# Lab notebook: a helical minibinder against hydroxyacylglutathione hydrolase

The target was hydroxyacylglutathione hydrolase from Thomasclavelia ramosa, possibly only one domain of it. The binder was a 93-residue helical minibinder. Every structure and every binding outcome below was computed from models, not measured at the bench.

Target sequence: MIEIGDYCFEVIEIPGHTYGSIAFLDIQKKLLIVGDTVQLGPIYMFGEHRNLDLYIHSLEKLNTYQNQIETILPSHNRYPLTKEYIGHCLSDARLLKAHKLLGVKHQFLPCREYRGKKISFYY

Starting binder sequence: GRRRTEREREREEEEEMRRLMRMASFLAVLQRLLTPETEEALEEIEKELNEIIEEFPDEEDRRRFRALSRYMKKVKRRYYRRSREEEEEEEEQ

Here is the predicted structure of the unmutated complex.
């Protein structure tokens, strides 16, 4: 537990985007500070240090907290986000695992760009 | 208690947002430290992380975030160890 001001945060391990990705959850204020794991994107999911299976598992873990989350503060892009963005990331990550995303080849990076309705991936 | 003025409420909300954004910044920099980088890049990222930690006004909070960063670096080393072990097992098969 990390107490800062009126907040009391639990540290939650959510590997996948990186192997050490974490989030801070205050269940009283229903606030999740989530790093880059949940965001508008592009969420980087290419390269050896990203792990899509762990990422999906971590999003499923975050969904078990859904009654304790109202507001999400990502580290990049638009904030705040609503808790539905956990589901948006999870849904598109599952499509990525199933090879069903229709991304376009990125001009410079060794990846494809998927621009979804709610979030985007580089994969 | 005493009713707050509009300015006092706005200042309190700004201070709260600054605390939350500091935590988000900590996570942003911590994750870069946990990615594959050169030693020189990792030194600069760690310097940036320490600068964010020092922005927390309470020494106990600073100690907590330092301990958390040390723990997460240990997590990264365990991942590297496990990956090598998996590669060695595949080569032996």
């Amino acid at each position: 537990m990390i107490e800062i001001g009126d907040y009391c945060f639990e540290v939650i391990e959510i590997p996948g985007h990186t192997y050490g990705s974490i989030a801070f959850l205050d269940i009283q204020k229903k606030l999740l500070i989530v790093g880059d794991t949940v965001q508008l994107g592009p969420i980087y999911m290419f390269g050896e240090h990203r792990n899509l299976d762990l990422y999906i598992h971590s999003l499923e873990k975050l969904n078990t907290y859904q009654n304790q989350i109202e507001t999400i503060l990502p580290s990049h892009n638009r904030y705040p986000l609503t808790k539905e963005y956990i589901g948006h990331c999870l849904s598109d990550a599952r499509l990525l695992k199933a090879h069903k995303l229709l991304g376009v080849k990125h001009q410079f990076l060794p990846c494809r760009e998927y621009r979804g309705k709610k979030i985007s991936f580089y994969y | 208690g005493r009713r707050r003025t509009e300015r006092e409420r706005e200042r309190e909300e700004e201070e709260e947002m600054r605390r939350l954004m500091r935590m988000a910044s900590f996570l942003a920099v911590l994750q870069r430290l946990l990615t594959p980088e050169t030693e020189e890049a990792l030194e600069e990222i760690e310097k940036e992380l320490n600068e964010i930690i020092e922005e927390f006004p309470d020494e106990e909070d600073r100690r907590r975030f330092r301990a958390l960063s040390r723990y997460m670096k240990k997590v990264k080393r365990r991942y590297y160890r496990r990956s090598r072990e998996e590669e060695e097992e595949e080569e032996e098969q």

The starting design laid two of its helices, helix 1 and helix 3, on the target. On helix 1, the binder's Leu20, Met23 and Leu27 sat in a greasy groove formed by the target's Tyr7, Phe9, Phe24, Leu31 and Ile33, while the backbone of Ala24 hydrogen-bonded to Ser75. Further along, Gln31 and Leu34 approached the target loops around Gly20 and Asp36, and the binder's Thr35 and Pro36 touched His49. On helix 3, Phe65 and Leu68 covered Ile2, Ile4, Ile22 and Phe24, Tyr71 hydrogen-bonded to Glu13, and Tyr79 did the same with Tyr19. Phe56, in a loop, sat against Ile4. This was the first parent sequence.

## The far end of helix 1 and the Phe56 loop

The first design carried Gln31→Asp, on helix 1. In this model, the mutation appeared to leave the binder better at binding the target. Gln31 had only rested against Asp36. Asp31 hydrogen-bonded to His17, Thr18 and Ser21, despite the like charge of Asp36 nearby. A compact, charged acceptor probably suits this polar loop better than the neutral amide did. Asp31 was carried forward into the parent sequence.

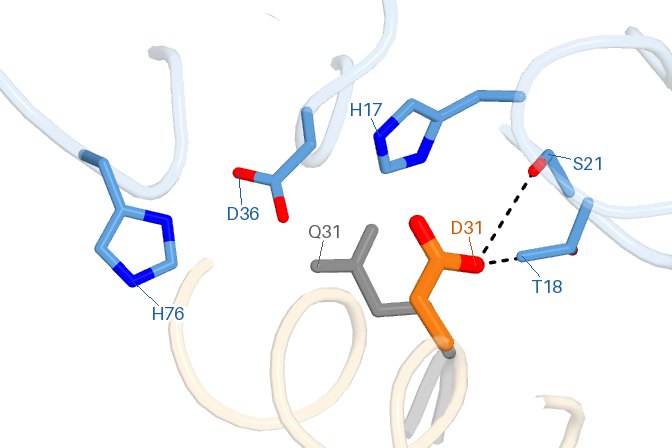
Gln31→Asp in close-up, with the old side chain gray, the new one orange and the target's His17, Thr18, Ser21, Asp36 and His76 in blue. Throughout, dashed lines are the polar contacts of just the one model drawn; only those that persist from model to model count as bonds in the text.

The next design changed the loop residue Phe56→Tyr. Predicted binding verdict, Phe56→Tyr in the binder: much worsened. Phe56 had made only a marginal contact with the target's Ile4, and Tyr56 made no lasting one. Elsewhere, Leu20 lost Phe9 and Ile33, and Asp31 lost its hydrogen bond to His17. So small a contact at position 56 does not explain so large a drop. The parent sequence stayed as it was.

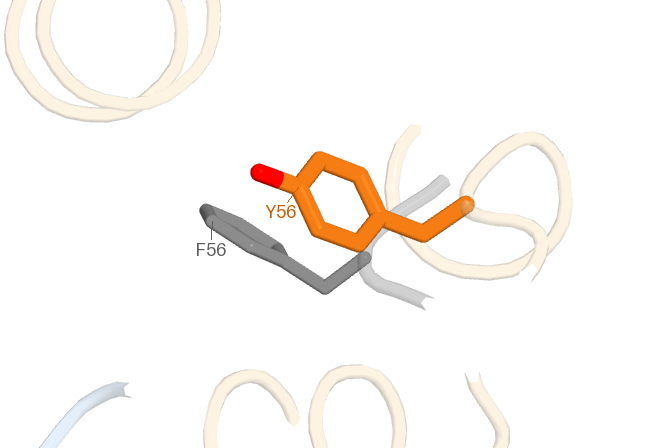
Phe56→Tyr, with the old binder laid onto the new pose and no target residue close enough to be drawn.

Three mutations came together in the following design: Leu34→Val, Thr35→Glu and Phe65→His. The thing to know about this trio is that it was predicted to weaken the interaction with the target severely. Leu34 had packed against Thr18, Tyr19 and Gly20, with its backbone hydrogen-bonded to Tyr19; Thr35 had touched His49; Phe65 had covered Ile2, Ile4 and Phe24. None of the replacements held a stable contact, and the binder settled in a different pose. Polar histidine in place of Phe65 is a plausible contributor on that greasy patch, but the trio cannot be separated. The parent sequence was kept.

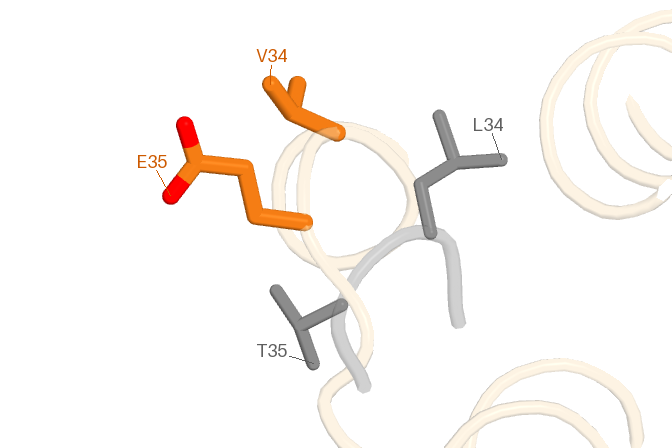
Leu34→Val and Thr35→Glu, with the old binder laid onto the new pose and no target residue close enough to be drawn.

Position 31 came up again with Asp31→Tyr. This mutation is worth a look, because it was predicted to impair binding to the target badly. Asp31 had been hydrogen-bonded to His17, Thr18 and Ser21; with Tyr31 the model gave no pose reliable enough to read contacts from. The likely problem is that tyrosine is much bulkier and lacks the carboxylate's charge. Asp31 remained in the parent sequence.

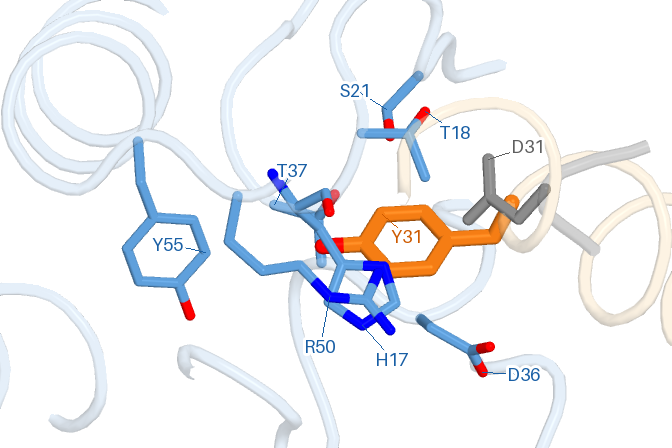
Asp31→Tyr, with the variant laid onto the earlier design's pose and the target's His17, Thr18, Ser21, Asp36, Thr37, Arg50 and Tyr55 drawn.

## The helix 1 groove and the Ile4 edge

The next design combined Ala24→Trp and Leu30→Phe on helix 1 with Arg64→Lys on helix 3.

log: mut=Ala24→Trp, Leu30→Phe, Arg64→Lys vs ref=the parent sequence -> far worse (predicted)

Before the change, the backbone of Ala24 hydrogen-bonded to Ser75, Leu30 packed against Ile22, and the Arg64 side chain hydrogen-bonded to the backbone of Glu3. Afterwards the placement was too uncertain to say what replaced them. Tryptophan is far larger than alanine and may have crowded the helix, though the other two mutations could share the blame. The parent sequence did not change.

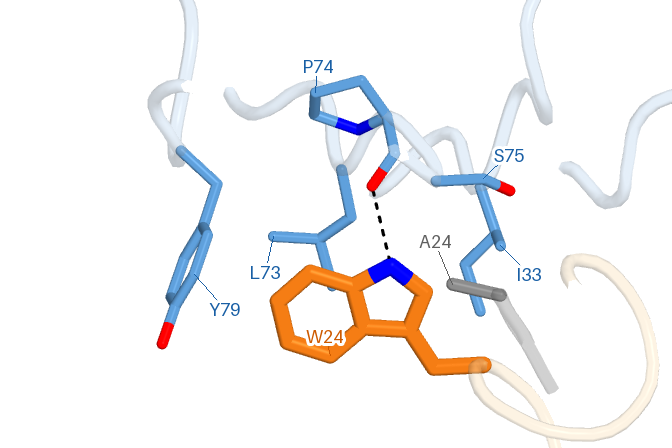
Ala24→Trp in close-up, with the target's Ile33, Leu73, Pro74, Ser75 and Tyr79 drawn.

Phe56→Leu then returned to the loop. In this model, the mutation appeared to leave the binder far worse at binding the target. Phe56 had only grazed Ile4, and the model placed Leu56 without confidence. Leucine is nonpolar too, so loss of greasy character is not an adequate reason, and the contacts leave the result unexplained. Phe56 stayed in the parent sequence.

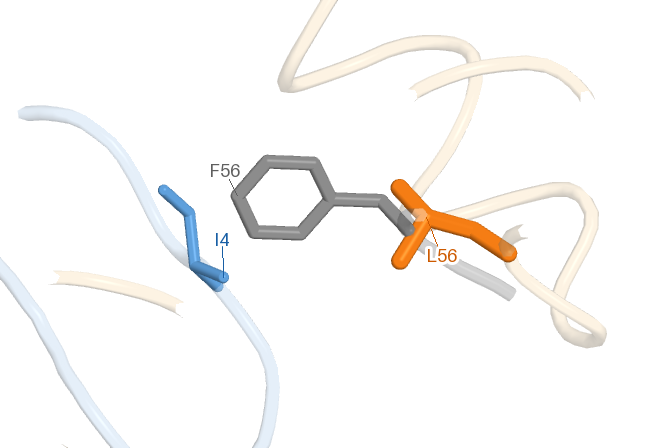
Phe56→Leu in close-up, with the target's Ile4 drawn.

Another trio followed: Thr35→Leu, Phe56→Met and Phe65→Trp. Predicted binding verdict, these three mutations in the binder: much worsened. Leu35 still touched His49, as Thr35 had. Met56 lost the faint contact with Ile4, and Trp65 kept Ile4 but gave up Ile2 and Phe24. Leu68 picked up Ile2, while Phe26 lost Phe24, Leu30 lost Ile22 and Asp31 lost its bond to His17. The larger ring at position 65 may have fitted less well, but no single mutation can be singled out. The parent sequence was retained.

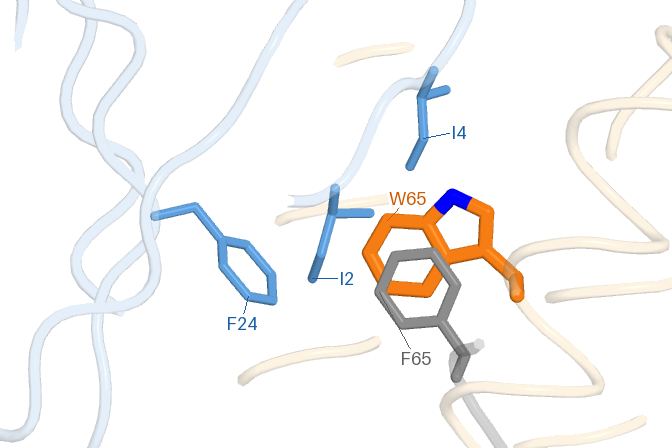
Phe65→Trp in close-up, with the target's Ile2, Ile4 and Phe24 drawn.

Next came Leu20→Glu, in the middle of helix 1. The thing to know about this mutation is that it was predicted to weaken the interaction with the target greatly. Leu20 had packed against Tyr7, Phe9, Leu31 and Ile33. Glu20 held nothing steadily, and the whole binder took up another pose. A charged side chain is probably costly to bury among such greasy neighbors. Leu20 remained.

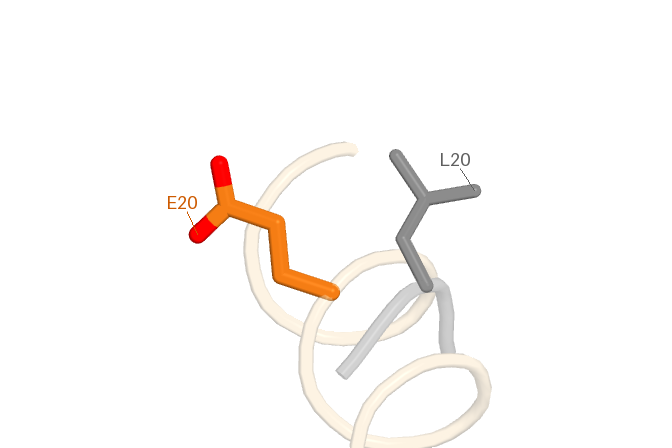
Leu20→Glu, with the old binder laid onto the new pose and no target residue close enough to be drawn.

The next design joined Met23→Val and Leu30→Trp on helix 1 with Tyr71→Lys on helix 3. The set is worth a look, because it was predicted to impair binding to the target strongly. Met23 had reached Ile4, Phe9, Phe24 and Ile33; the smaller Val23 kept only Phe24 and Ile33. Trp30 held Ile22 and added a hydrogen bond to the backbone of Gly20. Lys71 lost Tyr71's slight contact with Glu13. Leu20 also lost Phe9 and Ile33, and Asp31 lost its bond to His17. Valine's shorter reach may have mattered, though its share is unknown. The parent sequence stood.

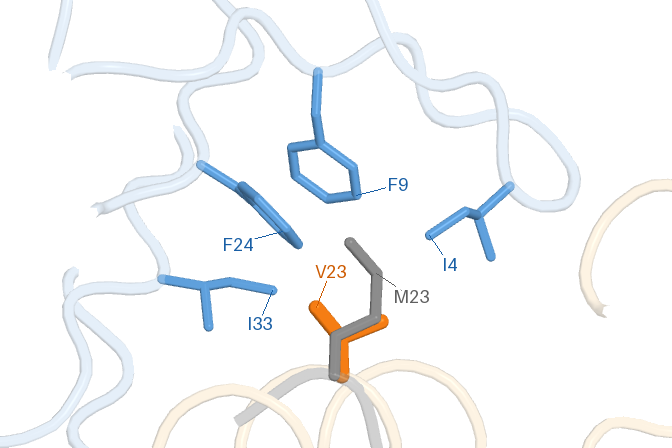
Met23→Val in close-up, with the target's Ile4, Phe9, Phe24 and Ile33 drawn.

## Helix 3 along Glu13 and Tyr19

Lys76→Glu moved attention to helix 3.

log: mut=Lys76→Glu vs ref=the parent sequence -> better (predicted)

Lys76 had packed against the target's Tyr19; Glu76 packed against both Tyr19 and Gly20. Thr35 gained Thr18, Arg64 gained Ile2 and Tyr71 packed against Glu13, while Phe26 lost Phe24, Leu30 lost Ile22 and Pro36 lost His49. No charged partner for Glu76 appeared, so the contacts give no clear reason for the gain. Glu76 joined the parent sequence.

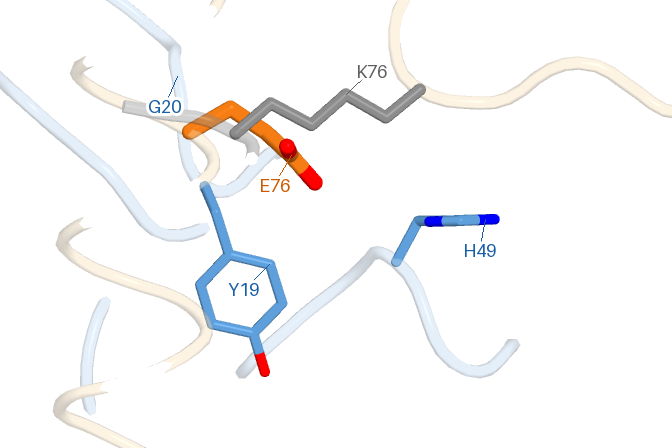
Lys76→Glu, with the old binder laid onto the new pose and the target's Tyr19, Gly20 and His49 drawn.

Arg64→Phe was tried on the same helix. In this model, the mutation appeared to leave the binder far worse at binding the target. Arg64 had packed against Ile2 while its side chain hydrogen-bonded to the backbone of Glu3. Phe64 kept only the packing. Tyr71 and Val75 also lost their contacts with Glu13. A phenylalanine side chain cannot replace arginine's hydrogen bond, which probably accounts for part of the loss. Arg64 stayed.

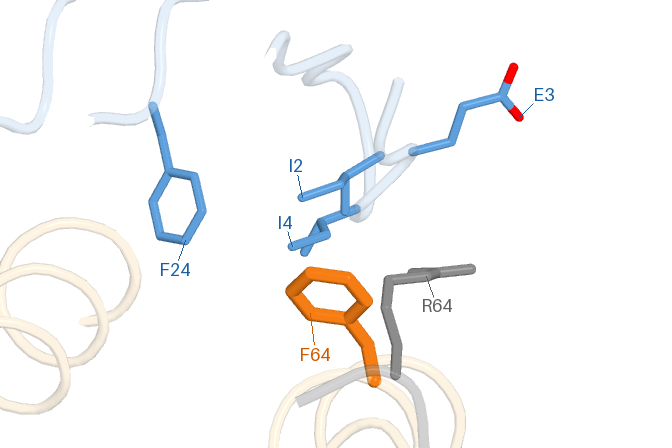
Arg64→Phe in close-up, with the target's Ile2, Glu3, Ile4 and Phe24 drawn.

The next mutation was Val75→Lys, also on helix 3. Predicted binding verdict, Val75→Lys in the binder: steady. Val75 had packed against Glu13 and Gly20; Lys75 formed a salt bridge with Glu13 instead. Phe26, Leu30 and Phe65 gained packing against Phe24, Ile22 and Ile2 respectively, while Leu20 lost Ile33 and Asp31 lost its packing on Thr18 and its bond to Ser21. The new charge pairing may simply have been offset by losses elsewhere. The parent sequence kept Val75.

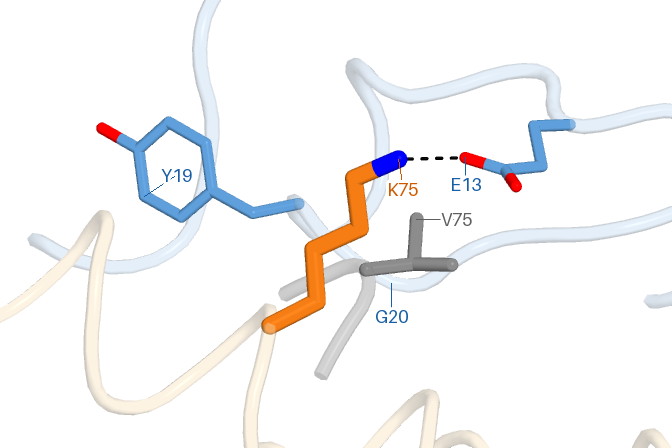
Val75→Lys in close-up, with the target's Glu13, Tyr19 and Gly20 drawn.

## The greasy face of helix 1, revisited

Leu20→Glu was repeated, now with Glu76 in the background. The thing to know about this mutation is that it was predicted to weaken the interaction with the target greatly. Leu20 again sat against Tyr7, Phe9, Leu31 and Ile33, and Glu20 left no dependable pose. The same inference applies: a negative charge is a poor match for this greasy pocket. The parent sequence was unchanged.

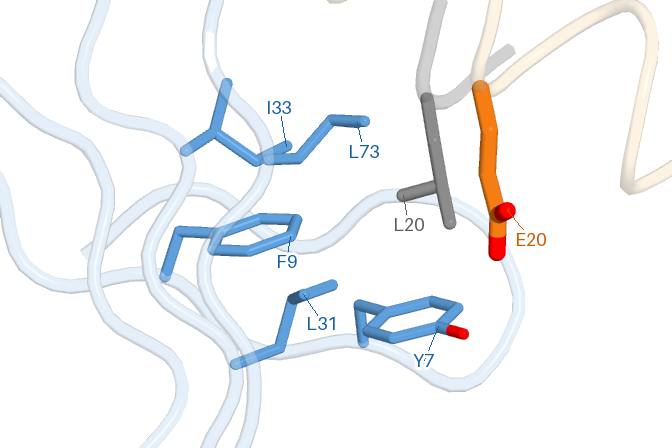
Leu20→Glu, with the variant laid onto the earlier design's pose and the target's Tyr7, Phe9, Leu31, Ile33 and Leu73 drawn.

One helical turn or so further on, the next design carried Leu27→Phe. It is worth a look, because it was predicted to impair binding to the target heavily. Leu27 had packed against Ile22, Phe24, Ile33 and Gly35; Phe27 kept Phe24 and Ile33. Arg19 moved from Ile4 to Gly5, Leu20 traded Phe9 and Leu31 for Leu73, and Arg64 gained packing on Glu3. The bulkier ring may not fit the space leucine filled. Leu27 stayed in the parent sequence.

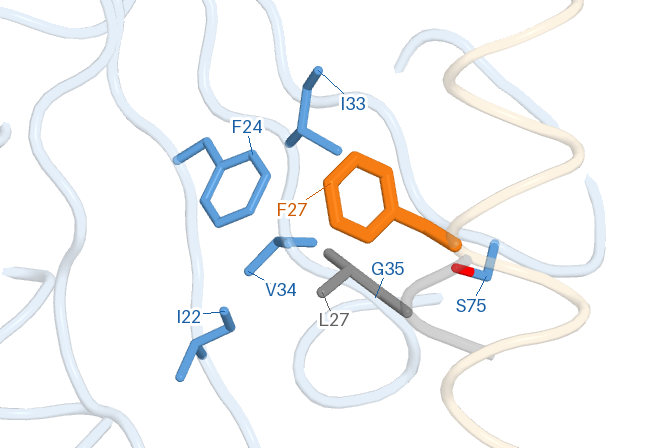
Leu27→Phe in close-up, with the target's Ile22, Phe24, Ile33, Val34, Gly35 and Ser75 drawn.

## Helix ends, the His49 contact and the groove again

The following design combined Arg19→Ile on helix 1, Thr35→Ala in the loop and Met72→Gln on helix 3.

log: mut=Arg19→Ile, Thr35→Ala, Met72→Gln vs ref=the parent sequence -> better (predicted)

Ile19 kept Arg19's packing on the target's Ile4. Ala35 kept His49 but lost Thr18. Gln72 gave up Ile22 and gained packing on Gly20 plus a side-chain hydrogen bond to its backbone. Phe26 regained Phe24, and Ser83 lost Tyr19. A greasy side chain facing Ile4 and a polar one facing Gly20 both make chemical sense, but the gain belongs to the set. All three mutations entered the parent sequence.

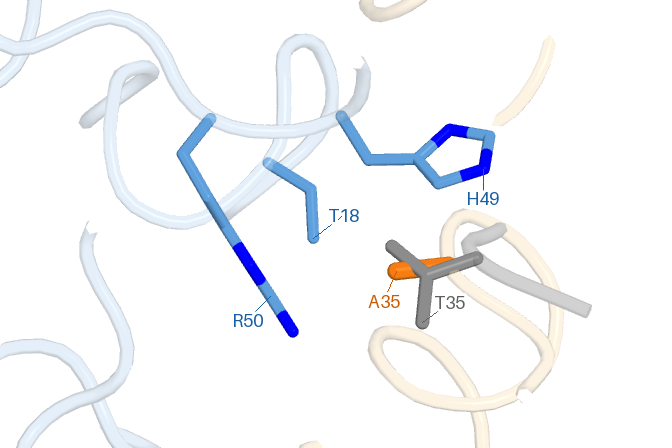
Thr35→Ala in close-up, with the target's Thr18, His49 and Arg50 drawn.

Glu15→Arg, Pro36→Ala and Glu60→Arg were then made together. In this model, the set appeared to leave the binder no better or worse at binding the target. Positions 15 and 60 made no lasting contact before or after, and position 36 brushed His49 either way. Glu12 came near the like-charged Asp6. With so little interface altered, a flat result is unsurprising. The parent sequence was kept.

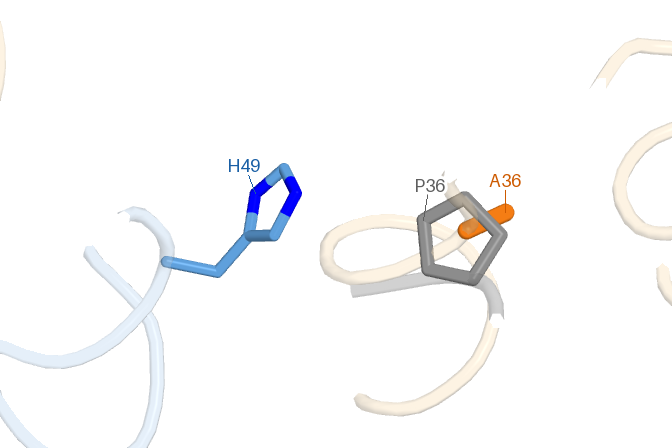
Pro36→Ala in close-up, with the target's His49 drawn.

Leu27→Phe was then made again, in the newer background. Predicted binding verdict, Leu27→Phe in the binder: much worsened. This time Phe27 kept Ile22, Phe24 and Ile33, losing only Gly35. Ala28's backbone gained a hydrogen bond to Ser75, Asp31 gained one to the backbone of Asp36, and Phe65 gained Ile4. Against that, Ile19 lost Ile4, and Leu20 lost Phe9 and Ile33. Phenylalanine's extra bulk again seems the likeliest cause, perhaps by disturbing its neighbors. Leu27 remained.

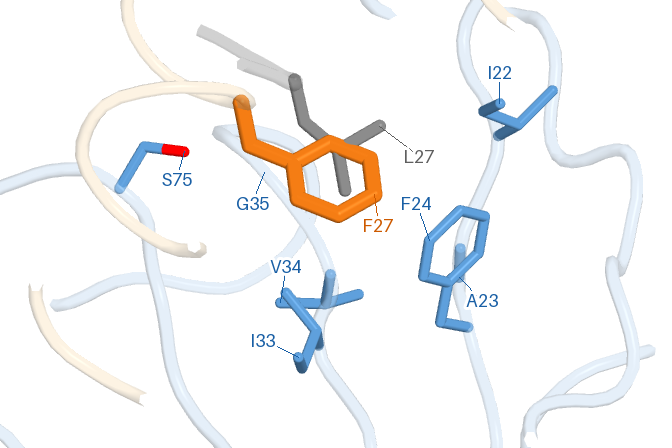
Leu27→Phe in close-up, with the target's Ile22, Ala23, Phe24, Ile33, Val34, Gly35 and Ser75 drawn.

## The assembled interface

The best design overall was therefore the parent sequence carrying Arg19→Ile, Gln31→Asp, Thr35→Ala, Met72→Gln and Lys76→Glu. It was predicted to bind far better than the starting design, and its modelled interface was confident.

Final binder sequence: GRRRTEREREREEEEEMRILMRMASFLAVLDRLLAPETEEALEEIEKELNEIIEEFPDEEDRRRFRALSRYQKKVERRYYRRSREEEEEEEEQ

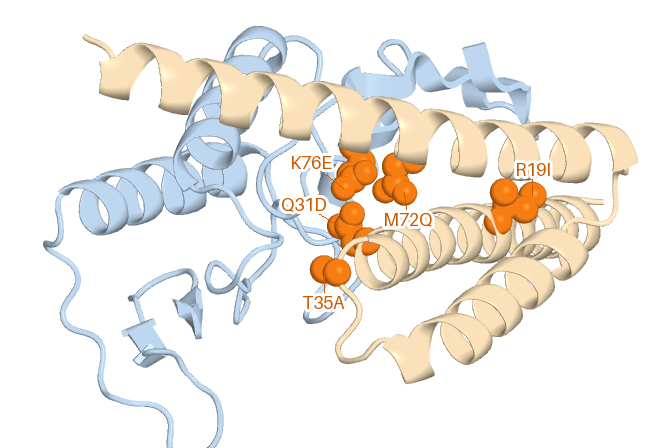
The whole final complex, with the target pale blue, the binder pale orange and the side chains that differ from the start shown as orange spheres.

## What this target wants from a binder

The predictions favor a greasy stripe on helix 1. Leu20 and Leu27 carry it, facing Tyr7, Phe9, Phe24, Leu31 and Ile33. Glutamate at 20 and phenylalanine at 27 each failed in two backgrounds, so charge at the first and extra bulk at the second are best avoided. Met23 belongs to the same stripe, though valine there was tested only alongside other mutations.

At the end of that helix, position 31 wants a small acid for His17, Thr18 and Ser21: aspartate was favored over both glutamine and tyrosine. On helix 3, Arg64 is worth keeping for its bond to the Glu3 backbone, and glutamate is favored over lysine at 76, for reasons the contacts leave open. Position 75 accepts either valine or lysine beside Glu13.

Phe56 should stay, since tyrosine and leucine each fared far worse there, even though its visible contact is small. Phe65 also looks worth keeping against Ile2, Ile4 and Phe24, but its replacements were only ever tested in groups. Isoleucine at 19, alanine at 35 and glutamine at 72 are favored as a set, their separate shares unknown. Positions 15, 36 and 60 seem tolerant, at least when changed together.